Mutating a nanobody against a DUF4332 protein

The target was a DUF4332 domain-containing protein from a Candidatus Bathyarchaeota archaeon.

Target sequence: MEEEKPEVAAPKTFIELTKVKGIGPKWSERLRNAGVNSADELAKCNSKELAEKLGVSEKIVSRWIRNANEIVANK

Starting nanobody, numbered sequentially along the chain: QVQLQESGGGLVQAGGSLRLSCAASGSSLSGHSVGWYRQAPGKQRELVAVIIDGDTSYADSVKGRFTISRDNAKNTVYLQMDSLRPEDTAVYYCNADGTGPEGGYYWGQGTQVTVSS

Folding the sequences together gives this model.
């Protein structure tokens, strides 16, 4: 059984949702409630499925996903 | 800080049109998702429309009748409301949700839209 480690020895890439253009505190909360917790995760989401969960158009979600990919790619 | 000022609300007959404006000051709306919400008496506030850059989304109840648009030069977002119905009666709120140094979650004070039959 592994214990939780408090140190930051080899962190997984974690970019906050609020770093993504167009996502602030409100949309980040909605995304977390839908199971998306980082820009890295958002970048990999299926736009149609996420749009259905959020109740918005696939175009809006595709825009957010593109914006997330820009940030993930720049690291 | 972003400050939002709504205008364009009022009383209109069913079938009529109104254009709401949401003018931002303090900082650019660039980097924000900007939305219009409405709250009718006794109901929860609901999302009506949202825009980020040139991409938009609408609630099913307003599709084909409402159009959200953005004028970056004026730092203003509009909601064109056509074919208005009594059920569109509500206080309409502008909201900005965004990132960056001036990022955050901001609401306007709201503007009343009343549609009479």

All structures and binding effects described here were computed, and none was checked by experiment.

1. With Ser33→Asn in CDR1 and Gly98→Leu in CDR3, affinity was predicted to stay about level. Ser33 had hydrogen-bonded to the backbone of target Gly22, whereas the longer Asn lay against target Trp27 instead. Leu98, like the glycine, only grazed target Gly24 and Pro25. Binder Asp53 also lost its salt bridge to target Lys21. Gains and losses may have cancelled, and the starting nanobody remained the baseline.

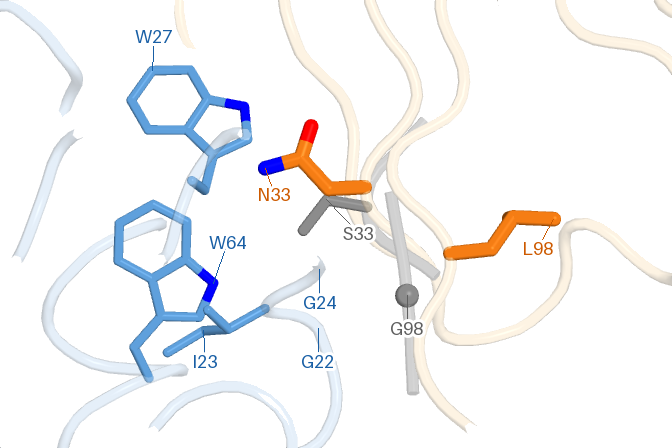
Ser33→Asn and Gly98→Leu near target Gly22, Gly24 and Trp27, with old side chains in gray, new ones in orange and target residues in blue. Dashes in these pictures mark polar contacts in a single prediction; only those that persist from model to model count as bonds in the text.

2. Asp55→Gln in CDR2 with Asn95→Tyr in CDR3 hurt predicted binding badly, leaving no reliable model of the complex. Asp55 had rested against target Lys59 and formed salt bridges with target Arg63 and Arg66, which a neutral Gln cannot do. Asn95 had only brushed target Lys26. The missing charge was a plausible cause, but so was the bulk of Tyr, and both mutations were dropped.

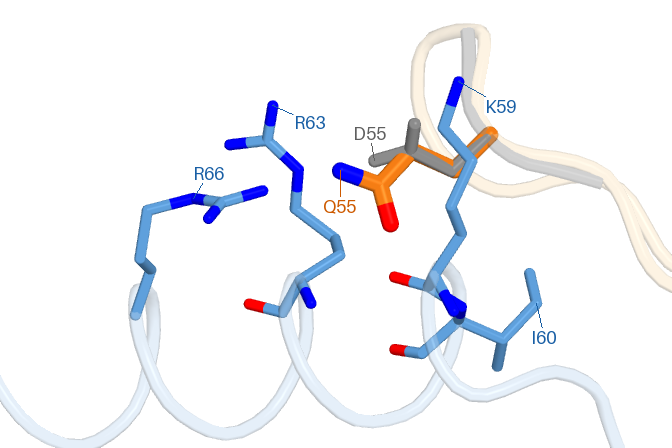
Asp55→Gln laid onto the baseline pose, beside target Lys59, Arg63 and Arg66.

3. Carrying Val50→Gly in CDR2 and Gly98→Asn, the binder was predicted to be severely impaired relative to the baseline and had no convincing docked position. Val50 had made a hydrophobic contact with target Ile60, and Gly98 had lain at the edge of target Ile23, Gly24 and Pro25. Removing the valine side chain may have cost packing or loosened the strand leading into CDR2, although Asn98 could not be cleared of blame. Neither was kept.

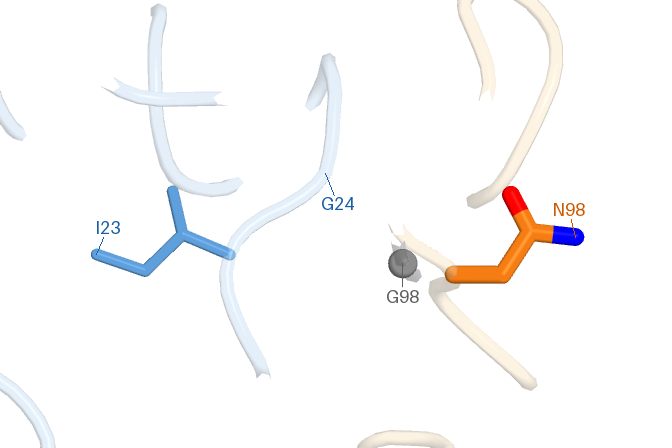
Gly98→Asn beside target Ile23 and Gly24.

4. The CDR2 pair Ile52→Val and Ser57→Tyr seemed to do great harm in the prediction, which gave no trustworthy complex. Ile52 had reached target Gly22 and Arg63. Binder Ser57 had nestled against target Val56, Ser57 and Ile60, hydrogen-bonding to the backbone of the target serine. An aromatic ring may not have fitted there, and Val would have shortened the reach of position 52. The baseline stood.

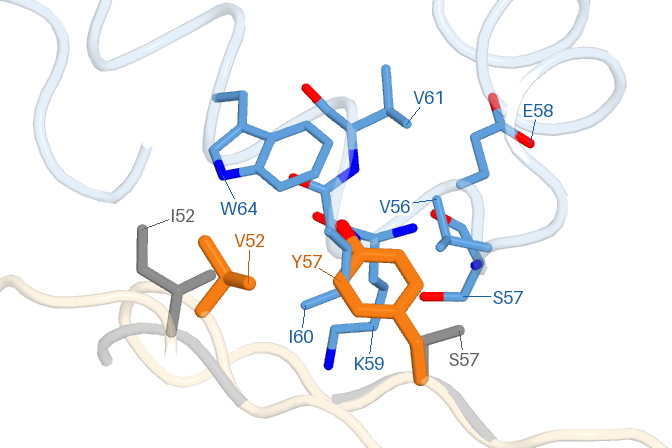
Ile52→Val and Ser57→Tyr laid onto the baseline pose, with target Val56, Ser57, Ile60 and Trp64.

5. The predicted effect of Gly98→Phe and Gly104→Ala, both in CDR3, was much stronger binding. Neither new side chain did more than skim the target around Pro25, so direct packing did not explain it. Binder Thr99, however, gained hydrogen bonds to the backbone of target Gly22 and Ile23, while binder Gly31, Val50 and Asp53 gave up contacts with target Gly22, Ile60 and Lys21, respectively. Replacing flexible glycines may have steadied CDR3 in a useful shape. This design became the baseline.

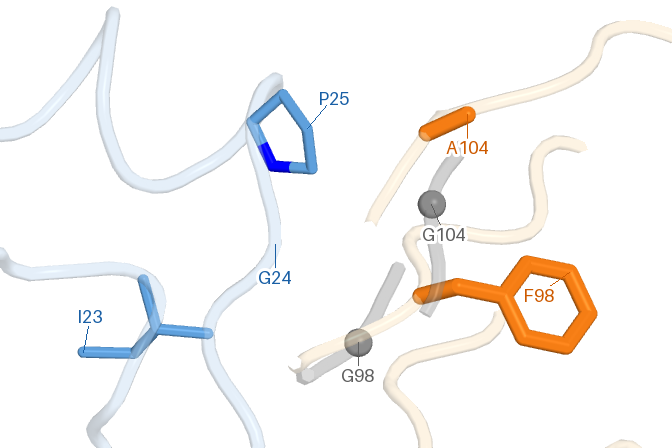
Gly98→Phe and Gly104→Ala beside target Ile23, Gly24 and Pro25.

6. Predicted binding after Gly103→Ala, also in CDR3, was stronger. The glycine had hardly reached target Pro25, but the added methyl group settled against both Pro25 and Thr18 of the target. Binder Thr99 shifted too, exchanging its hydrogen bond to target Gly22 for bonds to the backbone of target Thr18 and Val20. A small nonpolar group appeared to suit this spot, and Ala103 joined the baseline.

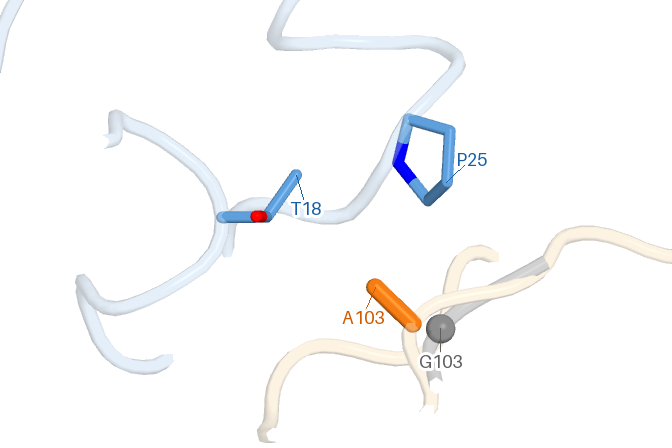
Gly103→Ala beside target Thr18 and Pro25.

7. With Ile52→Leu, computed affinity stayed essentially where it was. Leu lay against target Gly22 and Arg63 just as Ile had, suggesting that this site accepted an aliphatic side chain of that size with either branching pattern. The baseline kept Ile52.

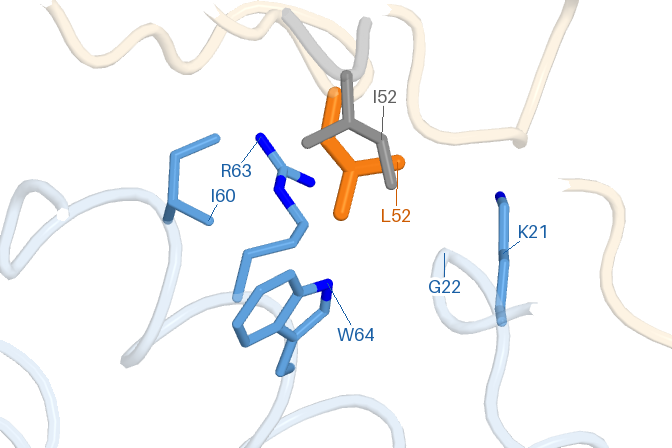
Ile52→Leu among target Gly22, Ile60, Arg63 and Trp64.

8. The Gly31→Lys mutation in CDR1 hurt binding in the model. Gly31 had made only glancing contact with target Lys21 and Gly22, whereas the new lysine pressed against Lys21 and brought like charges together. Binder Asp53 regained its salt bridge to that residue, but binder Ile52 lost target Arg63. Repulsion was the simplest explanation, and the mutation was discarded.

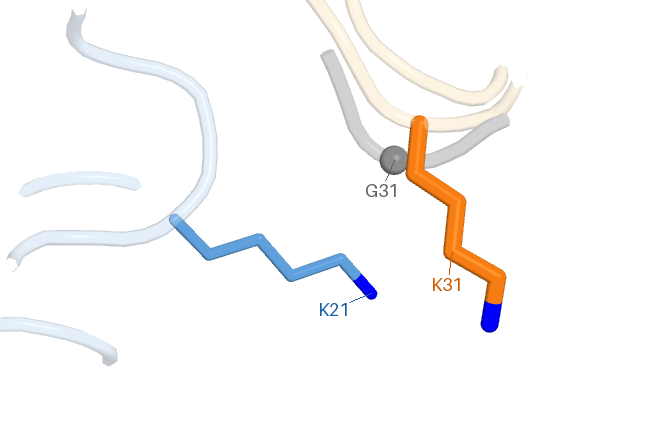
Gly31→Lys next to target Lys21.

9. Carrying Gly54→Leu in CDR2 and Thr99→Ile, the binder was expected to be much weaker than the baseline. Thr99 had hydrogen-bonded to the backbone of target Thr18, Val20 and Ile23; Ile, lacking a hydroxyl, merely leaned on target Gly22 and Ile23. Leu54 made no lasting contact where the glycine had grazed target Arg63, and neighboring binder Ile52 came away from target Gly22 and Arg63. Either lost hydrogen bonds or a strained CDR2 turn could have been responsible, so the baseline was unchanged.

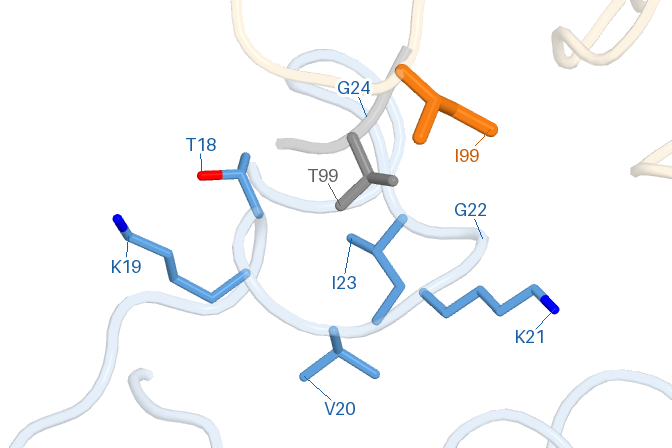
Thr99→Ile alongside the target stretch from Thr18 to Gly24.

10. Ser57→Val together with Pro101→Glu in CDR3 seemed very damaging, as the prediction could no longer place the binder with confidence. Binder Ser57 had sat against target Val56 and Ser57, bonding to the latter's backbone, and Val brought extra bulk with no hydroxyl. Pro101 had made no persistent target contact, though it may have shaped its loop. The effects could not be separated, and neither mutation was retained.

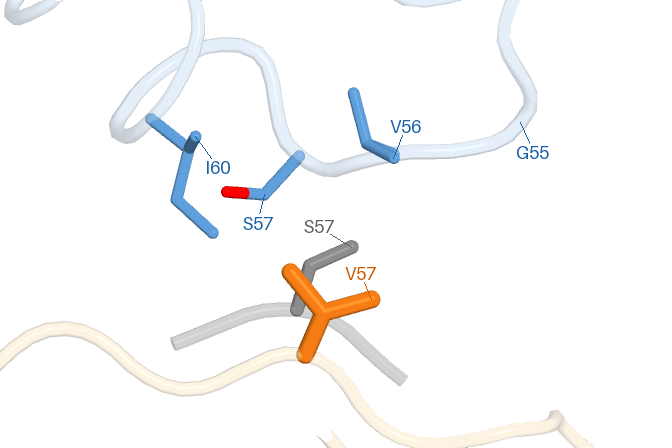
Ser57→Val beside target Gly55, Val56, Ser57 and Ile60.

11. The expected effect of Ser57→Asn alone was far weaker binding. Asn preserved the serine's contacts with target Val56 and Ser57, including the hydrogen bond. However, binder Thr56 lost its backbone hydrogen bond to target Ser57, and binder Ile52 lost target Arg63. The larger side chain may have nudged CDR2 out of place. Serine stayed in the baseline.

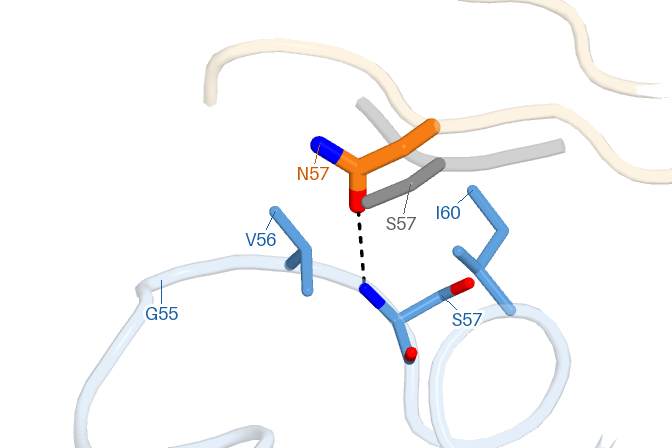
Ser57→Asn beside target Gly55, Val56, Ser57 and Ile60.

12. Modeled binding after Ser57→Thr was much weaker. Thr kept the hydrogen bond and local packing and even reached target Ile60, yet binder Leu47 parted from target Trp27, and binder Ile52 from target Gly22 and Arg63. Apparently one extra methyl group could unseat the surrounding interface. Every replacement tried here was larger than serine, which pointed to a tight size limit. The baseline again kept Ser57.

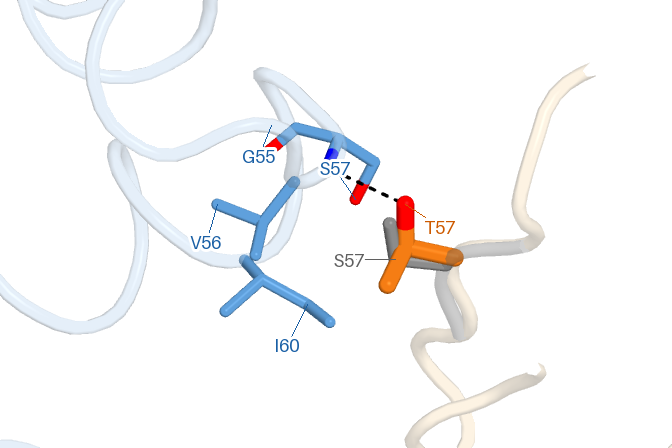
Ser57→Thr beside target Gly55, Val56, Ser57 and Ile60.

13. With the reversions Phe98→Gly and Ala104→Gly, affinity was predicted to fall sharply. Both positions remained marginal to the target near Pro25, but binder Thr99 lost its hydrogen bond to target Val20, and binder Ile52 and Ser57 lost packing against target Gly22 and Val56, respectively. The pair thus still mattered with Ala103 present, probably through loop conformation, though their separate shares were unresolved. Phe98 and Ala104 stayed in the baseline.

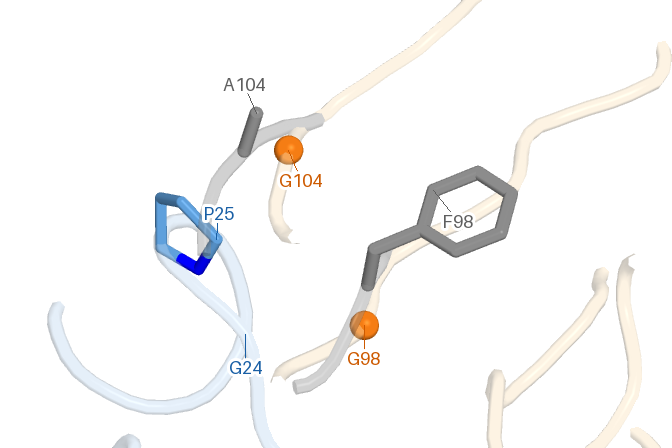
Phe98→Gly and Ala104→Gly near target Gly24 and Pro25.

14. Phe98→Leu combined with Thr99→Ser helped predicted binding. Leu98 skirted target Gly24 and Pro25 much as Phe had. Ser99 lay against target Ile23 without the threonine's hydrogen bonds to the backbone of target Thr18, Val20 and Ile23, so those bonds were evidently dispensable. The contacts did not account for the gain, though smaller side chains may have let the loop sit more comfortably. Both mutations entered the baseline.

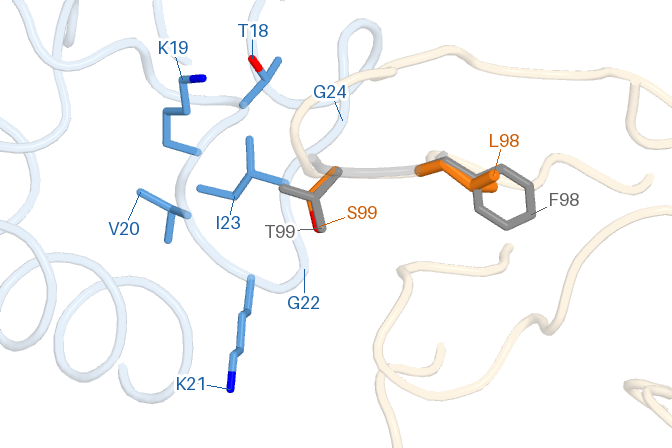
Thr99→Ser and Phe98→Leu along the target stretch from Thr18 to Gly24.

15. Carrying Tyr105→Glu in CDR3, the binder was about equal to the baseline in computed affinity. The tyrosine had covered target Pro25 and Lys26. Glu gave up Pro25 but stayed against Lys26 and hydrogen-bonded to its backbone, without forming a salt bridge. A polar contact seemed to substitute for the ring's packing, and Tyr105 was left in place.

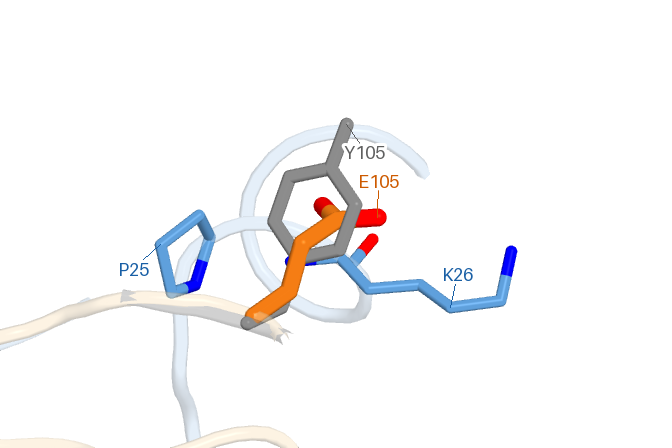
Tyr105→Glu beside target Pro25 and Lys26.

16. Ser33→Asp with Ser99→Val seemed to weaken modeled binding greatly. In this baseline Ser33 hydrogen-bonded to target Trp27, but Asp made only fleeting contact with it and the nearby loop. Val99 added target Gly22 to the existing contact with Ile23, while binder Gly100 and Thr56 lost their backbone bonds to target Thr18 and Ser57, respectively. An unpaired carboxylate could have been costly, as could a branched hydrophobe against the target's backbone, echoing Ile99. Both were rejected.

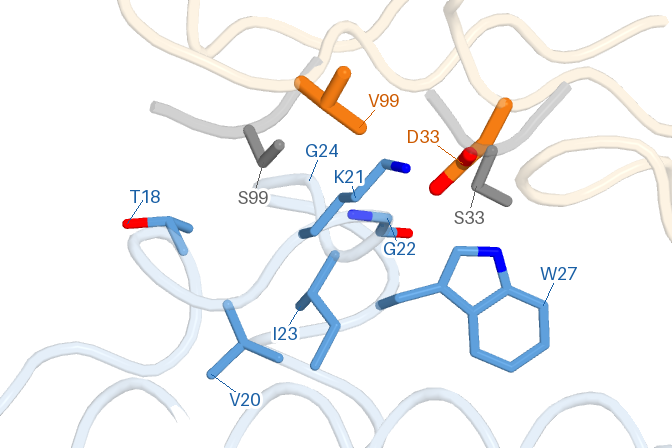
Ser99→Val and Ser33→Asp near target Thr18, Gly22, Ile23 and Trp27.

17. The computed effect of Leu98→Arg and Tyr105→Trp was weaker binding. Arg98 remained peripheral to target Gly24 and Pro25, and Trp105 covered target Pro25 and Lys26 as Tyr had. Binder Ser33 switched its hydrogen bond from target Trp27 to Gly22, and binder Asn95 and Ile52 lost target Lys26 and Arg63, respectively. Added positive charge near a lysine-rich surface may have been unfavorable, but the larger ring could also have contributed. The baseline was retained.

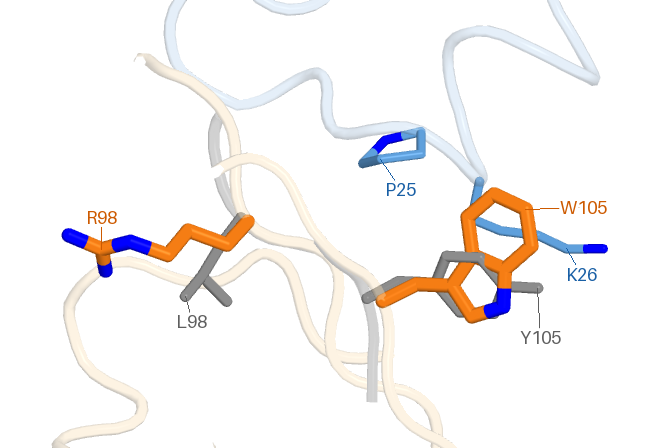
Tyr105→Trp and Leu98→Arg near target Pro25 and Lys26.

18. Predicted binding after Ser33→Thr and Leu98→Tyr was about the same. Where Ser33 had hydrogen-bonded to target Trp27, Thr rested against that ring and bonded to target Trp64 and the Gly22 backbone. Binder Ile52 meanwhile lost target Ile60 and Trp64, perhaps offsetting any benefit. Tyr98 stayed as peripheral as Leu, and neither mutation was adopted.

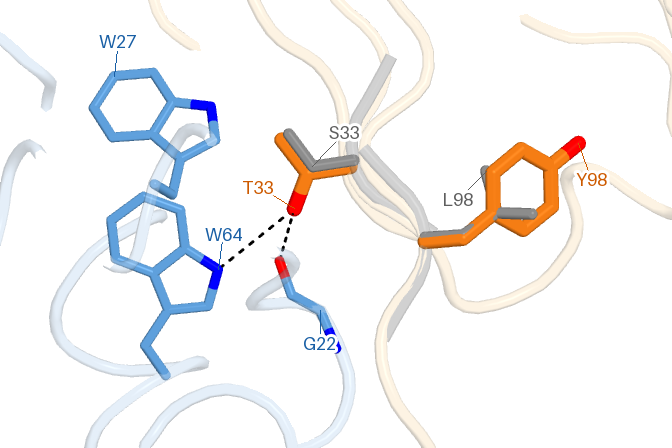
Ser33→Thr and Leu98→Tyr with target Gly22, Trp27 and Trp64.

The best overall was design 14, which differed from the start by Gly98→Leu, Thr99→Ser, Gly103→Ala and Gly104→Ala, all in CDR3. It had a confidently modeled interface and was predicted to bind far better than the starting nanobody.

Final sequence: QVQLQESGGGLVQAGGSLRLSCAASGSSLSGHSVGWYRQAPGKQRELVAVIIDGDTSYADSVKGRFTISRDNAKNTVYLQMDSLRPEDTAVYYCNADLSGPEAAYYWGQGTQVTVSS

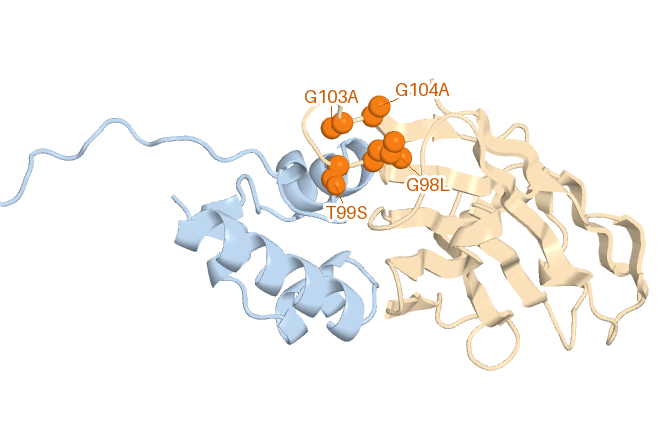
The whole final complex, with the target in pale blue, the binder in pale orange and the side chains that differ from the start as orange spheres.

Overall, the predictions favored a less glycine-rich CDR3 against the target stretch from Thr18 to Trp27. In the binder, that meant Ala103 against target Thr18 and Pro25, Ala104 together with Leu or a similar bulky, uncharged residue at 98, and a small hydroxyl-bearing residue at 99. Position 105 accepted Tyr or Glu, and position 33 appeared to suit small, neutral polar residues. Binder Asp97, never mutated, hydrogen-bonded to the backbone of target Gly24, Lys26 and Trp27, with framework Tyr37, Leu47 and Trp107 packed around the latter two.

In CDR2, the models favored Ile or Leu at 52, retained Asp53 and Asp55 opposite target Arg63, and strongly preferred serine at 57, beside the backbone bond from binder Thr56. The clearest things to avoid were anything larger at 57, a lysine at 31 facing target Lys21, and glycines at both 98 and 104. Branched hydrophobes at 99, Asp at 33, Arg at 98 and loss of the charge at 55 also looked unfavorable, although each was seen only alongside another mutation.